The target is a putative gamma-glutamylcyclotransferase from a Poribacteria bacterium.

Target sequence: MNLFVYGTLKDRGLIQSLLGRSLGDPSVATMPQCTTVISARGFPVIIPSENSSVEGVVWRGLTDQDFVILDKYEGCHVETPVYQRAKRKVIIDGKTEEVWVYLGTSMFIISIRKGSDERNIG

Starting nanobody, numbered sequentially along the chain: DVQLVESGGGVVQPGGSLRLSCVASGYDFGLLPMGWYRQAPGKEREKVAHIDLGDRTTYADSAKGRFTISRDESKNTVYLQMNSLRPEDTAAYYCRARDFKVNTDYWGQGTLVTVSS

Backbone model:
């Protein structure tokens, strides 16, 4: 299984420390039709955006056990998670590949768009 | 705000046992790697035990075979079971959590362990 990362998990030392094992070389990748916003806690979160893309890397050869650890790290089990793990298409060397990614939940997206809409409501 | 609260310290005779607890609160995003450190008077703070998100544990040489770190994820709690305590284990014991997403360390206030006759 392959994972697109765009924040702290791009750091080889960090992700290998979390997983307790070595990984191969990552591939540089671009995820289209999305952008990042900075969460209230200071980390990047991918949300949909038709006119933007996000650059990152793809780690390859991850196992189910690796994703158990990463889901804990990304907080997918908490009551109101910021991230969900989903399959998305990314571009590597001009070719499309489907990979896993941690991206904003529907509730996270609603919360930041509601804040913007409240700014415009009299 | 993240808070770490240690408990379980006290006075115990050599050869005795204590169980330290560290409850994490105020953290609503993921689980953190956690560990126990100690500082005896006049000494530098030193690592005692660490547990990662895969439940892999590491120990200082002075703790191996006597101390066991464990986690209860449902209670956001990390434990240190200390057996066969020695006078040189006398120290303030601190809980640490590392938040790599924002490059921040969280420390508890400490709990005092005294091993004396």
């Amino acid at each position: 299984m392959n994972l697109f990362v765009y924040g702290t998990l791009k750091d080889r030392g960090l992700i290998q420390s979390l997983l307790g094992r070595s990984l191969g070389d990552p591939s540089v990748a671009t995820m289209p039709q999305c952008t990042t916003v900075i969460s209230a806690r200071g980390f990047p979160v991918i949300i949909p955006s038709e006119n933007s893309s996000v650059e990152g890397v793809v780690w390859r050869g991850l196992t189910d056990q690796d994703f158990v650890i990463l889901d804990k790290y990304e907080g997918c089990h908490v009551e109101t998670p910021v991230y969900q793990r989903a399959k998305r298409k990314v571009i590597i060397d001009g070719k499309t590949e489907e990979v896993w990614v941690y991206l904003g939940t529907s509730m996270f997206i609603i919360s930041i768009r509601k804040g913007s809409d409240e700014r415009n409501i009299g | 705000d993240v808070q770490l609260v240690e408990s379980g310290g006290g006075v115990v005779q050599p050869g005795g046992s204590l169980r330290l607890s560290c409850v994490a609160s105020g953290y609503d995003f993921g689980l953190l790697p956690m560990g126990w450190y100690r500082q005896a008077p006049g000494k530098e703070r030193e690592k005692v035990a660490h547990i990662d998100l895969g439940d892999r544990t590491t120990y200082a040489d002075s703790a191996k075979g006597r101390f066991t770190i464990s986690r209860d994820e449902s209670k956001n709690t990390v434990y240190l079971q200390m057996n066969s305590l020695r006078p040189e284990d006398t120290a303030a014991y601190y809980c640490r959590a590392r938040d790599f997403k924002v490059n921040t360390d969280y420390w508890g206030q400490g709990t005092l362990v005294t091993v004396s006759s």

All structures and binding changes described here are computed predictions, not measurements.

## Design 1: G54A

Gly54, in the binder's CDR2, only grazes target Ile69. The G54A variant is predicted to bind about as tightly as its parent, the starting nanobody. Ala54 rests against Ile69, while binder Phe29 loses contact with target Val82. There seems to be room for a methyl group but no net benefit, and the parent stays.

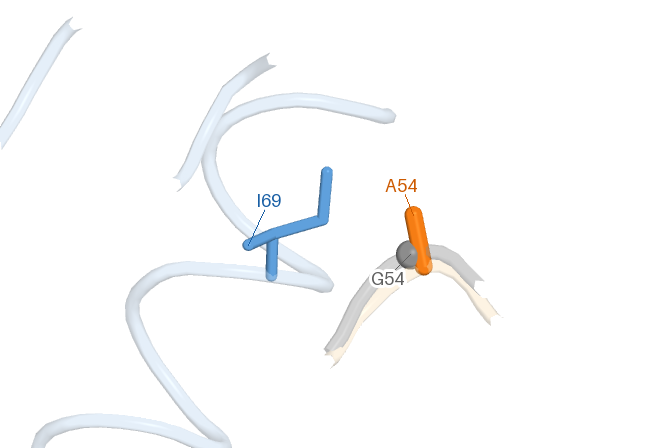
G54A beside target Ile69, with the old side chain in gray, the new one in orange and the target's residues in blue. These views use one predicted model apiece and draw its polar contacts as dashes; only those that persist from model to model count as bonds in the text.

## Design 2: F29Y

Phe29, in the binder's CDR1, lies against target Phe43, Glu74, Val82 and Tyr83. Judged against the parent, F29Y confers improved predicted binding. Tyr29 keeps Phe43 and Val82 and exchanges the others for target Arg41, while binder Val102 gains contact with Phe43. The hydroxyl may suit a patch where hydrophobic side chains meet a charged one. This design becomes the parent.

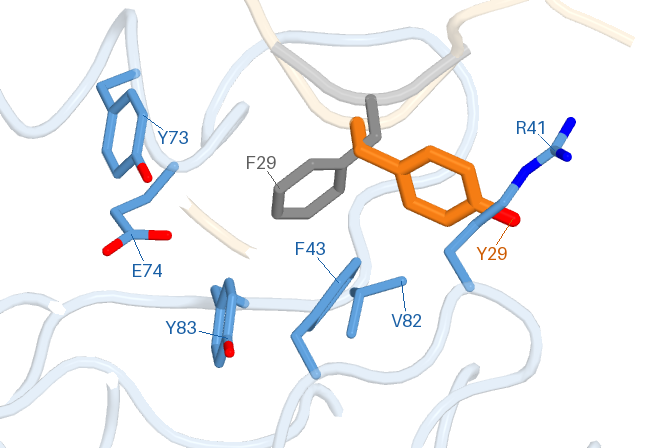
F29Y with target Arg41, Phe43, Tyr73, Glu74, Val82 and Tyr83.

## Design 3: L31I

Leu31, in CDR1, leans on target Lys72, and their backbones share a hydrogen bond. Computationally, the binder carrying L31I binds comparably to the parent. Ile31 still touches Lys72, but the hydrogen bond is gone, as is the contact between binder Val102 and target Phe43. A similarly sized aliphatic residue appears tolerable despite these losses. The edit is not kept.

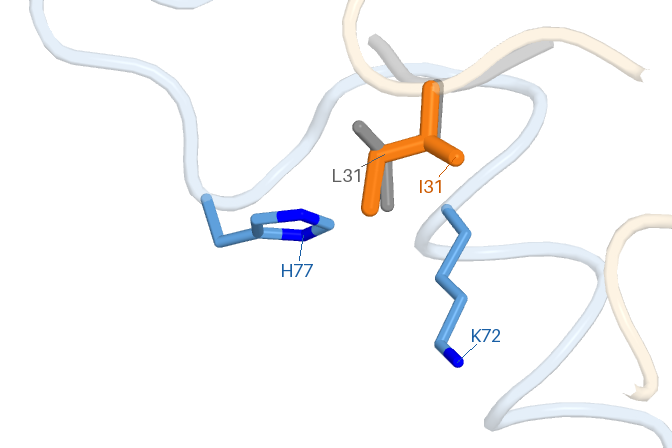
L31I with target Lys72 and His77.

## Design 4: G54F

A large aromatic residue replaces binder Gly54, which just reaches target Ile69. For variant G54F, predicted affinity falls far below the parent's. The binder cannot be placed reliably, so no contacts can be assigned to Phe54. Since alanine is tolerated, the ring is probably too big for the space beside this target helix. Gly54 stays.

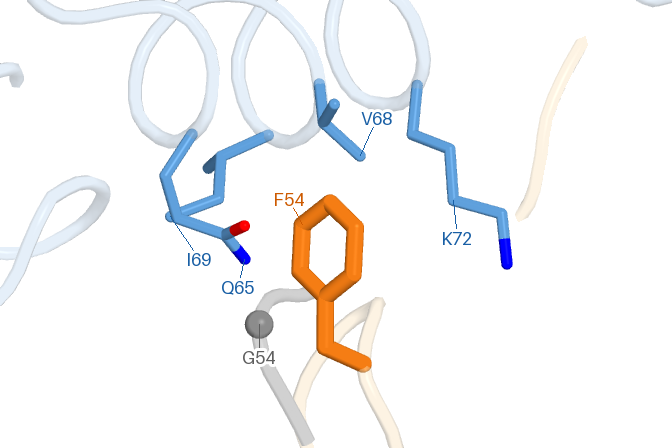
G54F with target Gln65, Val68, Ile69 and Lys72.

## Design 5: L53F

Leu53, in CDR2, sits against target Lys72 and Tyr73. Per the model, binding after L53F moves sharply downward from the parent's level. The complex is too uncertain for its contacts to be read. A plausible inference is that a rigid ring cannot fit against the helix where leucine does. The parent is unchanged.

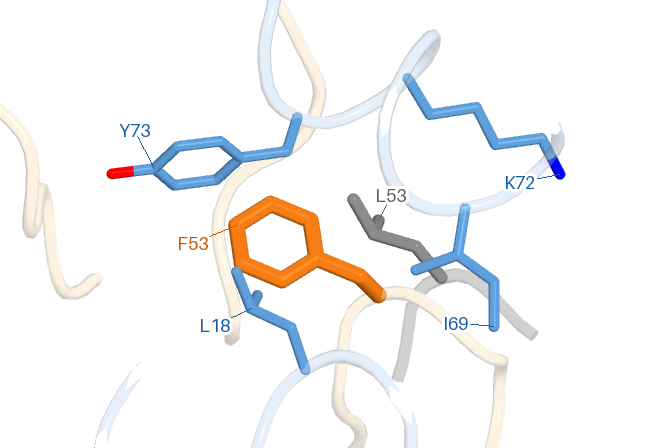
L53F with target Leu18, Ile69, Lys72 and Tyr73.

## Design 6: F100E

Phe100, in the binder's CDR3, contacts target Leu14, Leu18 and Tyr73, and its backbone hydrogen-bonds to target Thr8. With F100E, the result is a tighter predicted binder than the parent. Glu100 retains only Leu14 and Tyr73, so the contacts do not explain the gain. Its methylene groups may supply enough packing while the carboxylate stays solvated. F100E joins F29Y in the parent.

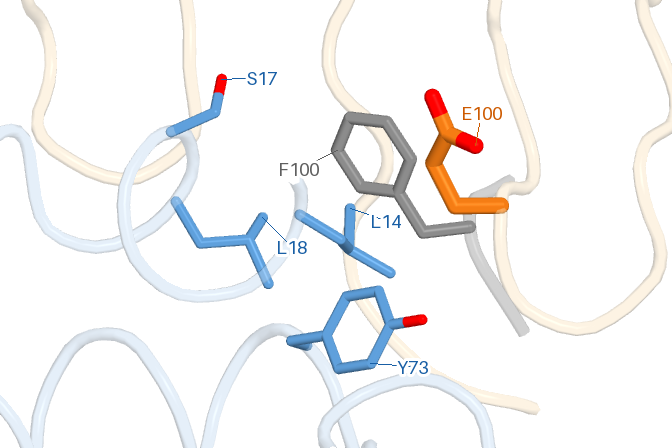
F100E with target Leu14, Ser17, Leu18 and Tyr73.

## Design 7: Y27D

Tyr27, in CDR1, makes only marginal contact with target Arg41. The Y27D variant is predicted to bind far less tightly than the parent. Asp27 forms no lasting contact with the target, even though its charge complements arginine. So small a lost contact hardly accounts for the drop, and the tyrosine may instead support the shape of CDR1. Tyr27 is retained.

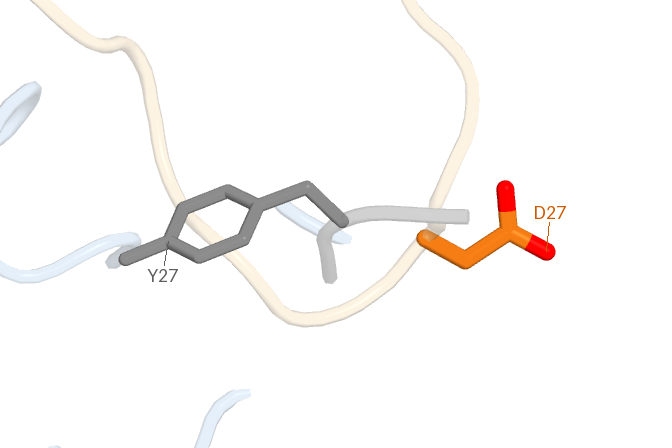
Y27D with the old binder overlaid on the new pose and no target residue near enough to draw.

## Design 8: D52S

Asp52, in CDR2, brushes target Ser17. Judged against the parent, D52S confers diminished binding in the model. Ser52 has no consistent target partner. Direct contacts say little about the decline, though the aspartate might help organize CDR2 in this parent. The edit is dropped.

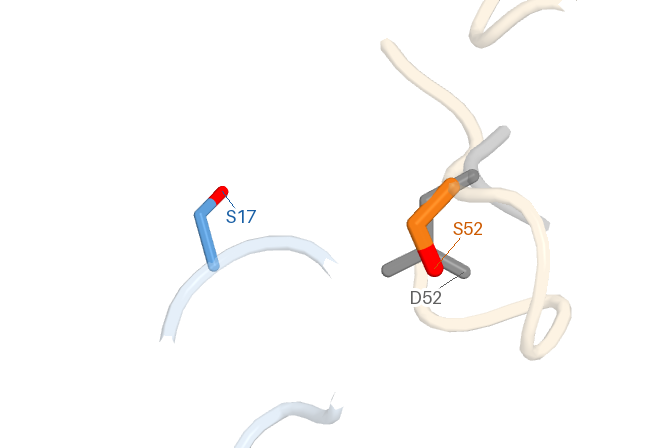
D52S with target Ser17.

## Design 9: L53V

In the current parent, binder Leu53 rests on target Tyr73. Computationally, the binder carrying L53V binds more favorably than the parent. Although smaller, Val53 meets target Leu18 and Ile69 as well as Tyr73. Binder Arg56 gains a hydrogen bond to the backbone of target Ser17, and binder Lys101 gains a salt bridge with target Glu74.

A compact hydrophobic side chain probably lets CDR2 settle closer to the target's helices, which also fits the poor result with phenylalanine. The parent is now F29Y+L53V+F100E.

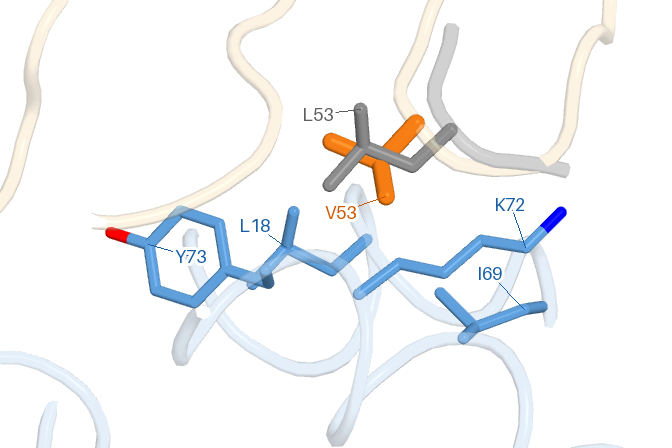
L53V with target Leu18, Ile69, Lys72 and Tyr73.

## Design 10: Y29F

This edit removes the hydroxyl from binder Tyr29, which touches target Arg41, Phe43 and Val82. Variant Y29F has decreased predicted affinity relative to the parent. Phe29 holds only Phe43. Target Arg41 also loses its salt bridge with binder Asp99 and its hydrogen bond with binder Tyr106, and binder Lys101 no longer packs against target Glu74.

Tyrosine is thus preferred in both directions of the swap, perhaps because it helps position Arg41 for CDR3. Tyr29 stays.

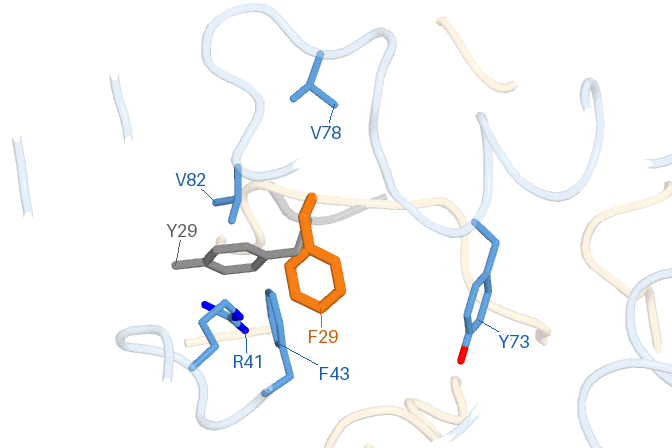
Y29F with target Arg41, Phe43, Tyr73, Val78 and Val82.

## Design 11: D52S

The same edit as in design 8 is now made next to Val53, with binder Asp52 still only brushing target Ser17. Per the model, binding after D52S moves neither up nor down appreciably relative to the parent. Ser52 again finds no stable partner. The two parents differ only by L53V, which suggests that the cost of serine depends on its neighbor. Asp52 is kept.

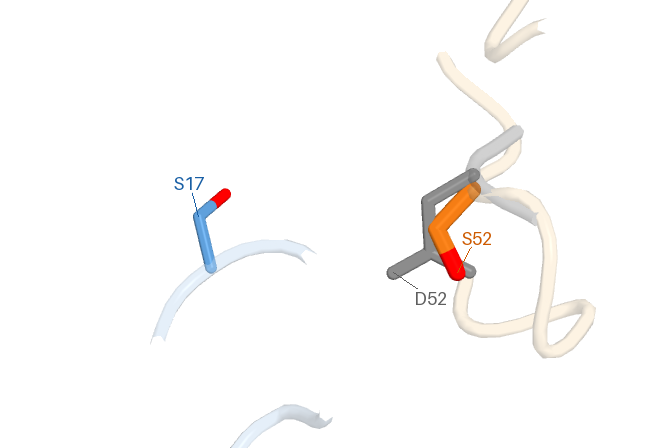
D52S in the Val53 parent, with target Ser17.

## Design 12: L31Y

Binder Leu31 engages target Lys72 through packing and a backbone hydrogen bond. With L31Y, the result is a much looser predicted binder than the parent. Tyr31 touches Lys72 and reaches target His77, but the hydrogen bond disappears. Binder Tyr29, Glu73 and Val102 also lose their packing against target Val82, Lys72 and Phe43, respectively.

Isoleucine gives up the same hydrogen bond without a clear penalty, so the likelier cause is a bulky ring shifting the surrounding interface. Leu31 remains.

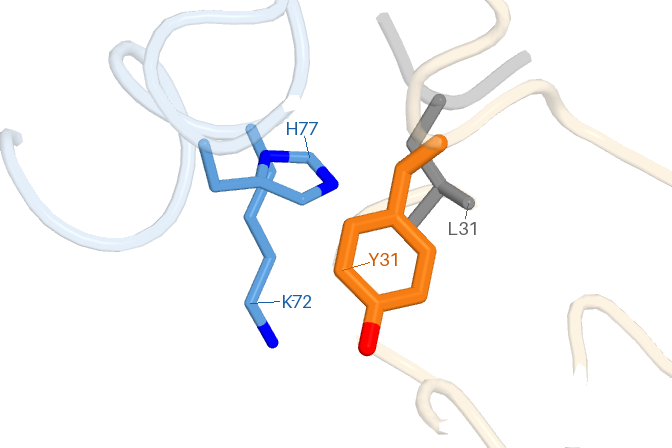
L31Y with target Lys72 and His77.

## Design 13: G54D

A charged residue replaces binder Gly54, at the fringe of target Ile69. The G54D variant is expected to bind less tightly than the parent. Asp54 presses against Ile69, while binder Arg56 loses its hydrogen bond to the target's Leu19 backbone and its contact with Gly20. Binder Glu73 also stops packing against target Lys72.

A carboxylate is a poor match for isoleucine, and the three substitutions at position 54 together suggest a tight, nonpolar space. The edit is not kept.

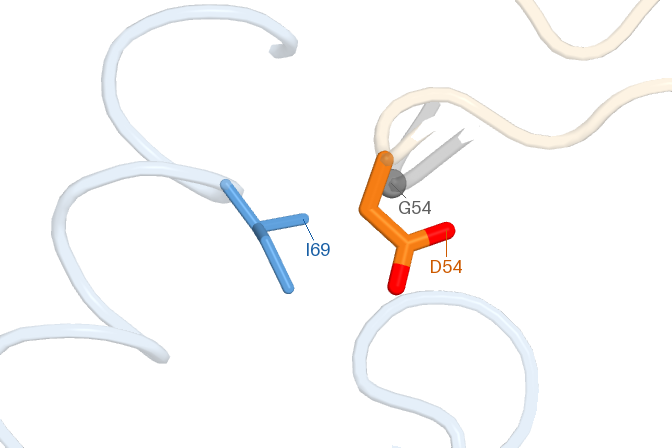
G54D with target Ile69.

## Design 14: D28V

Asp28, in CDR1, pairs with target Arg41 in the starting complex but lies against target Val78 in this parent. Judged against the parent, D28V confers weaker predicted binding. Val28 scarcely reaches Val78, so the added hydrophobicity brings no better packing. The position may be exposed enough to favor a polar residue. Asp28 stays.

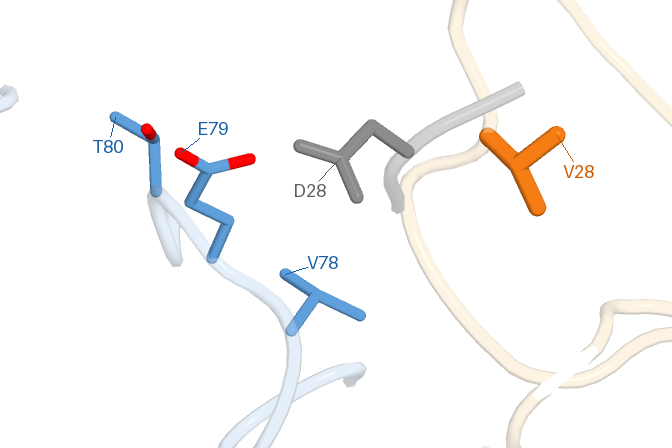
D28V with target Val78, Glu79 and Thr80.

## Design 15: R56V

Arg56, in CDR2, hydrogen-bonds to the backbone of target Ser17, Leu18 and Leu19 and touches Gly20. Computationally, the binder carrying R56V binds far less favorably than the parent. Val56 makes no persistent target contact. Arginine probably caps the carbonyls exposed at the end of this target helix, a role for which valine has neither the reach nor the hydrogen-bond donors. The edit is dropped.

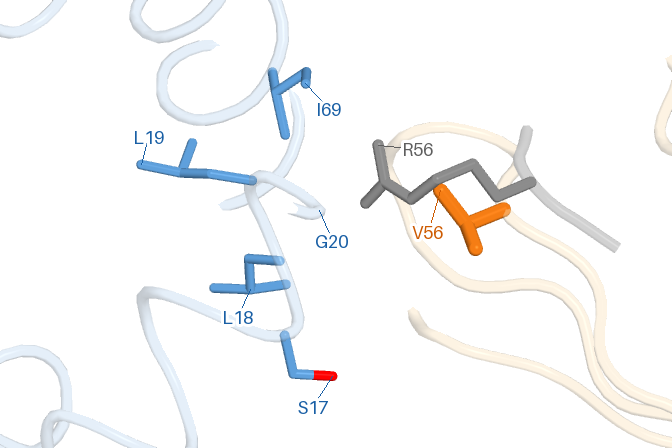
R56V with target Ser17, Leu18, Leu19, Gly20 and Ile69.

## Design 16: V102D

Val102, in CDR3, nestles against target Arg41, Gly42 and Phe43. For variant V102D, modelled affinity is greatly decreased relative to the parent. Asp102 has no stable hold on the target, and neighboring binder Lys101 loses both its packing and its salt bridge with target Glu74. Stripping water from a carboxylate to place it against Gly42 and Phe43 is likely costly, even with Arg41 nearby. Val102 is retained.

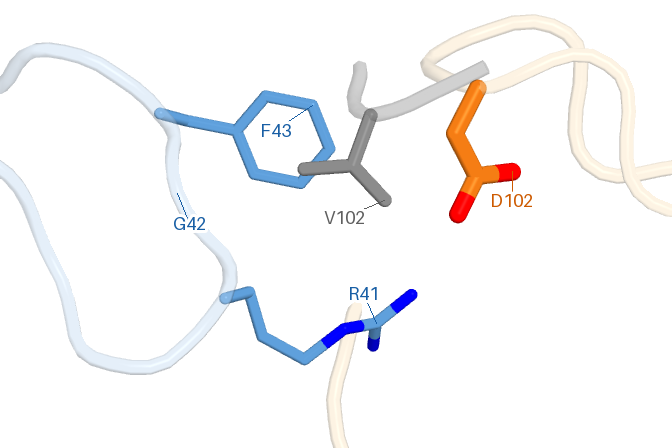
V102D with target Arg41, Gly42 and Phe43.

## Design 17: D52V

A branched nonpolar residue replaces binder Asp52, which lightly touches target Ser17. Per the model, binding after D52V moves downward relative to the parent. Val52 touches Ser17 just as lightly, but binder Arg56 loses its hydrogen bonds to the backbone of target Leu18 and Leu19. Because this parent tolerates serine, valine's shape or lack of polarity is a likelier cause than the missing charge. The parent is unchanged.

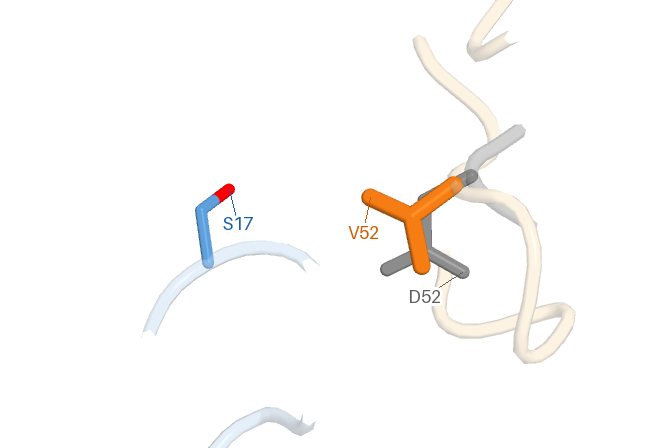
D52V with target Ser17.

## Design 18: D99N

Asp99, in CDR3, forms a salt bridge with target Arg41. With D99N, the resulting nanobody is predicted to be a far looser binder than the parent. Asn99 keeps no regular target contact, and the hydrogen bond between binder Tyr106 and Arg41 goes too. Asparagine is nearly the same size as aspartate, so the negative charge is probably what holds Arg41 in place. Asp99 stays.

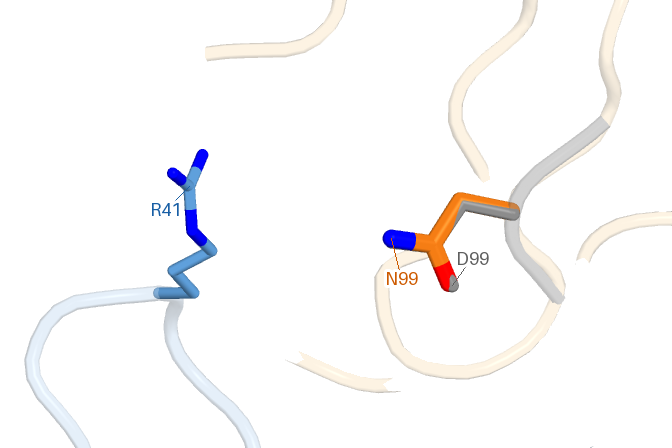
D99N with target Arg41.

## The final design

The best design is F29Y+L53V+F100E, from design 9. It is predicted to bind far better than the starting nanobody, and its interface is modelled with confidence.

Final sequence: DVQLVESGGGVVQPGGSLRLSCVASGYDYGLLPMGWYRQAPGKEREKVAHIDVGDRTTYADSAKGRFTISRDESKNTVYLQMNSLRPEDTAAYYCRARDEKVNTDYWGQGTLVTVSS

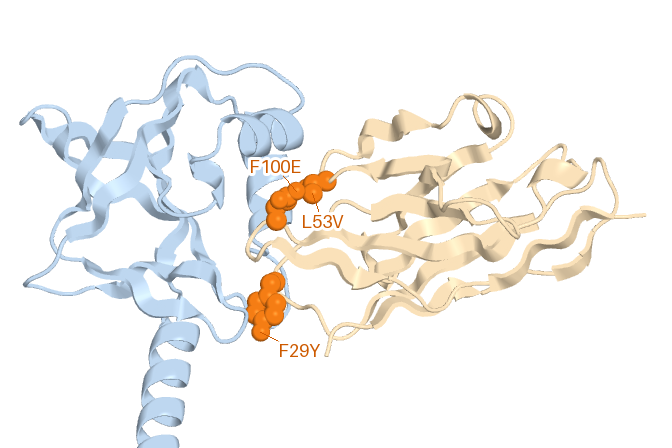
The whole final complex, with the target in pale blue, the binder in pale orange and the side chains changed by F29Y+L53V+F100E as orange spheres.

## What the target wants from a binder

Around target Arg41 and Phe43, the predictions favor a combination of charge and packing. Binder Asp99 supplies the salt bridge, Tyr106 a hydrogen bond, and Tyr29 and Val102 cover the adjoining surface. Tyrosine is preferred to phenylalanine at 29, while neutralizing Asp99 or putting aspartate at 102 carries a large predicted cost.

Against the target's helices, the predictions favor a compact CDR2. Binder Val53 fits among target Leu18, Ile69 and Tyr73, position 54 takes glycine or alanine, and Arg56 reaches the target backbone from Ser17 to Leu19. They disfavor phenylalanine at binder position 53 or 54, aspartate at 54, and valine at 52 or 56.

Beside target Lys72, the model accepts leucine or isoleucine at binder position 31 and strongly disfavors tyrosine. The binder's framework Glu73 and CDR3 Lys101 form salt bridges with target Lys72 and Glu74, respectively, although no edit tests either directly.

Some predicted preferences cannot be read from contacts alone: the binder does better with glutamate than phenylalanine at 100, with aspartate than valine at 28, and much better with tyrosine than aspartate at 27. A residue that hardly touches this target may still matter to predicted binding.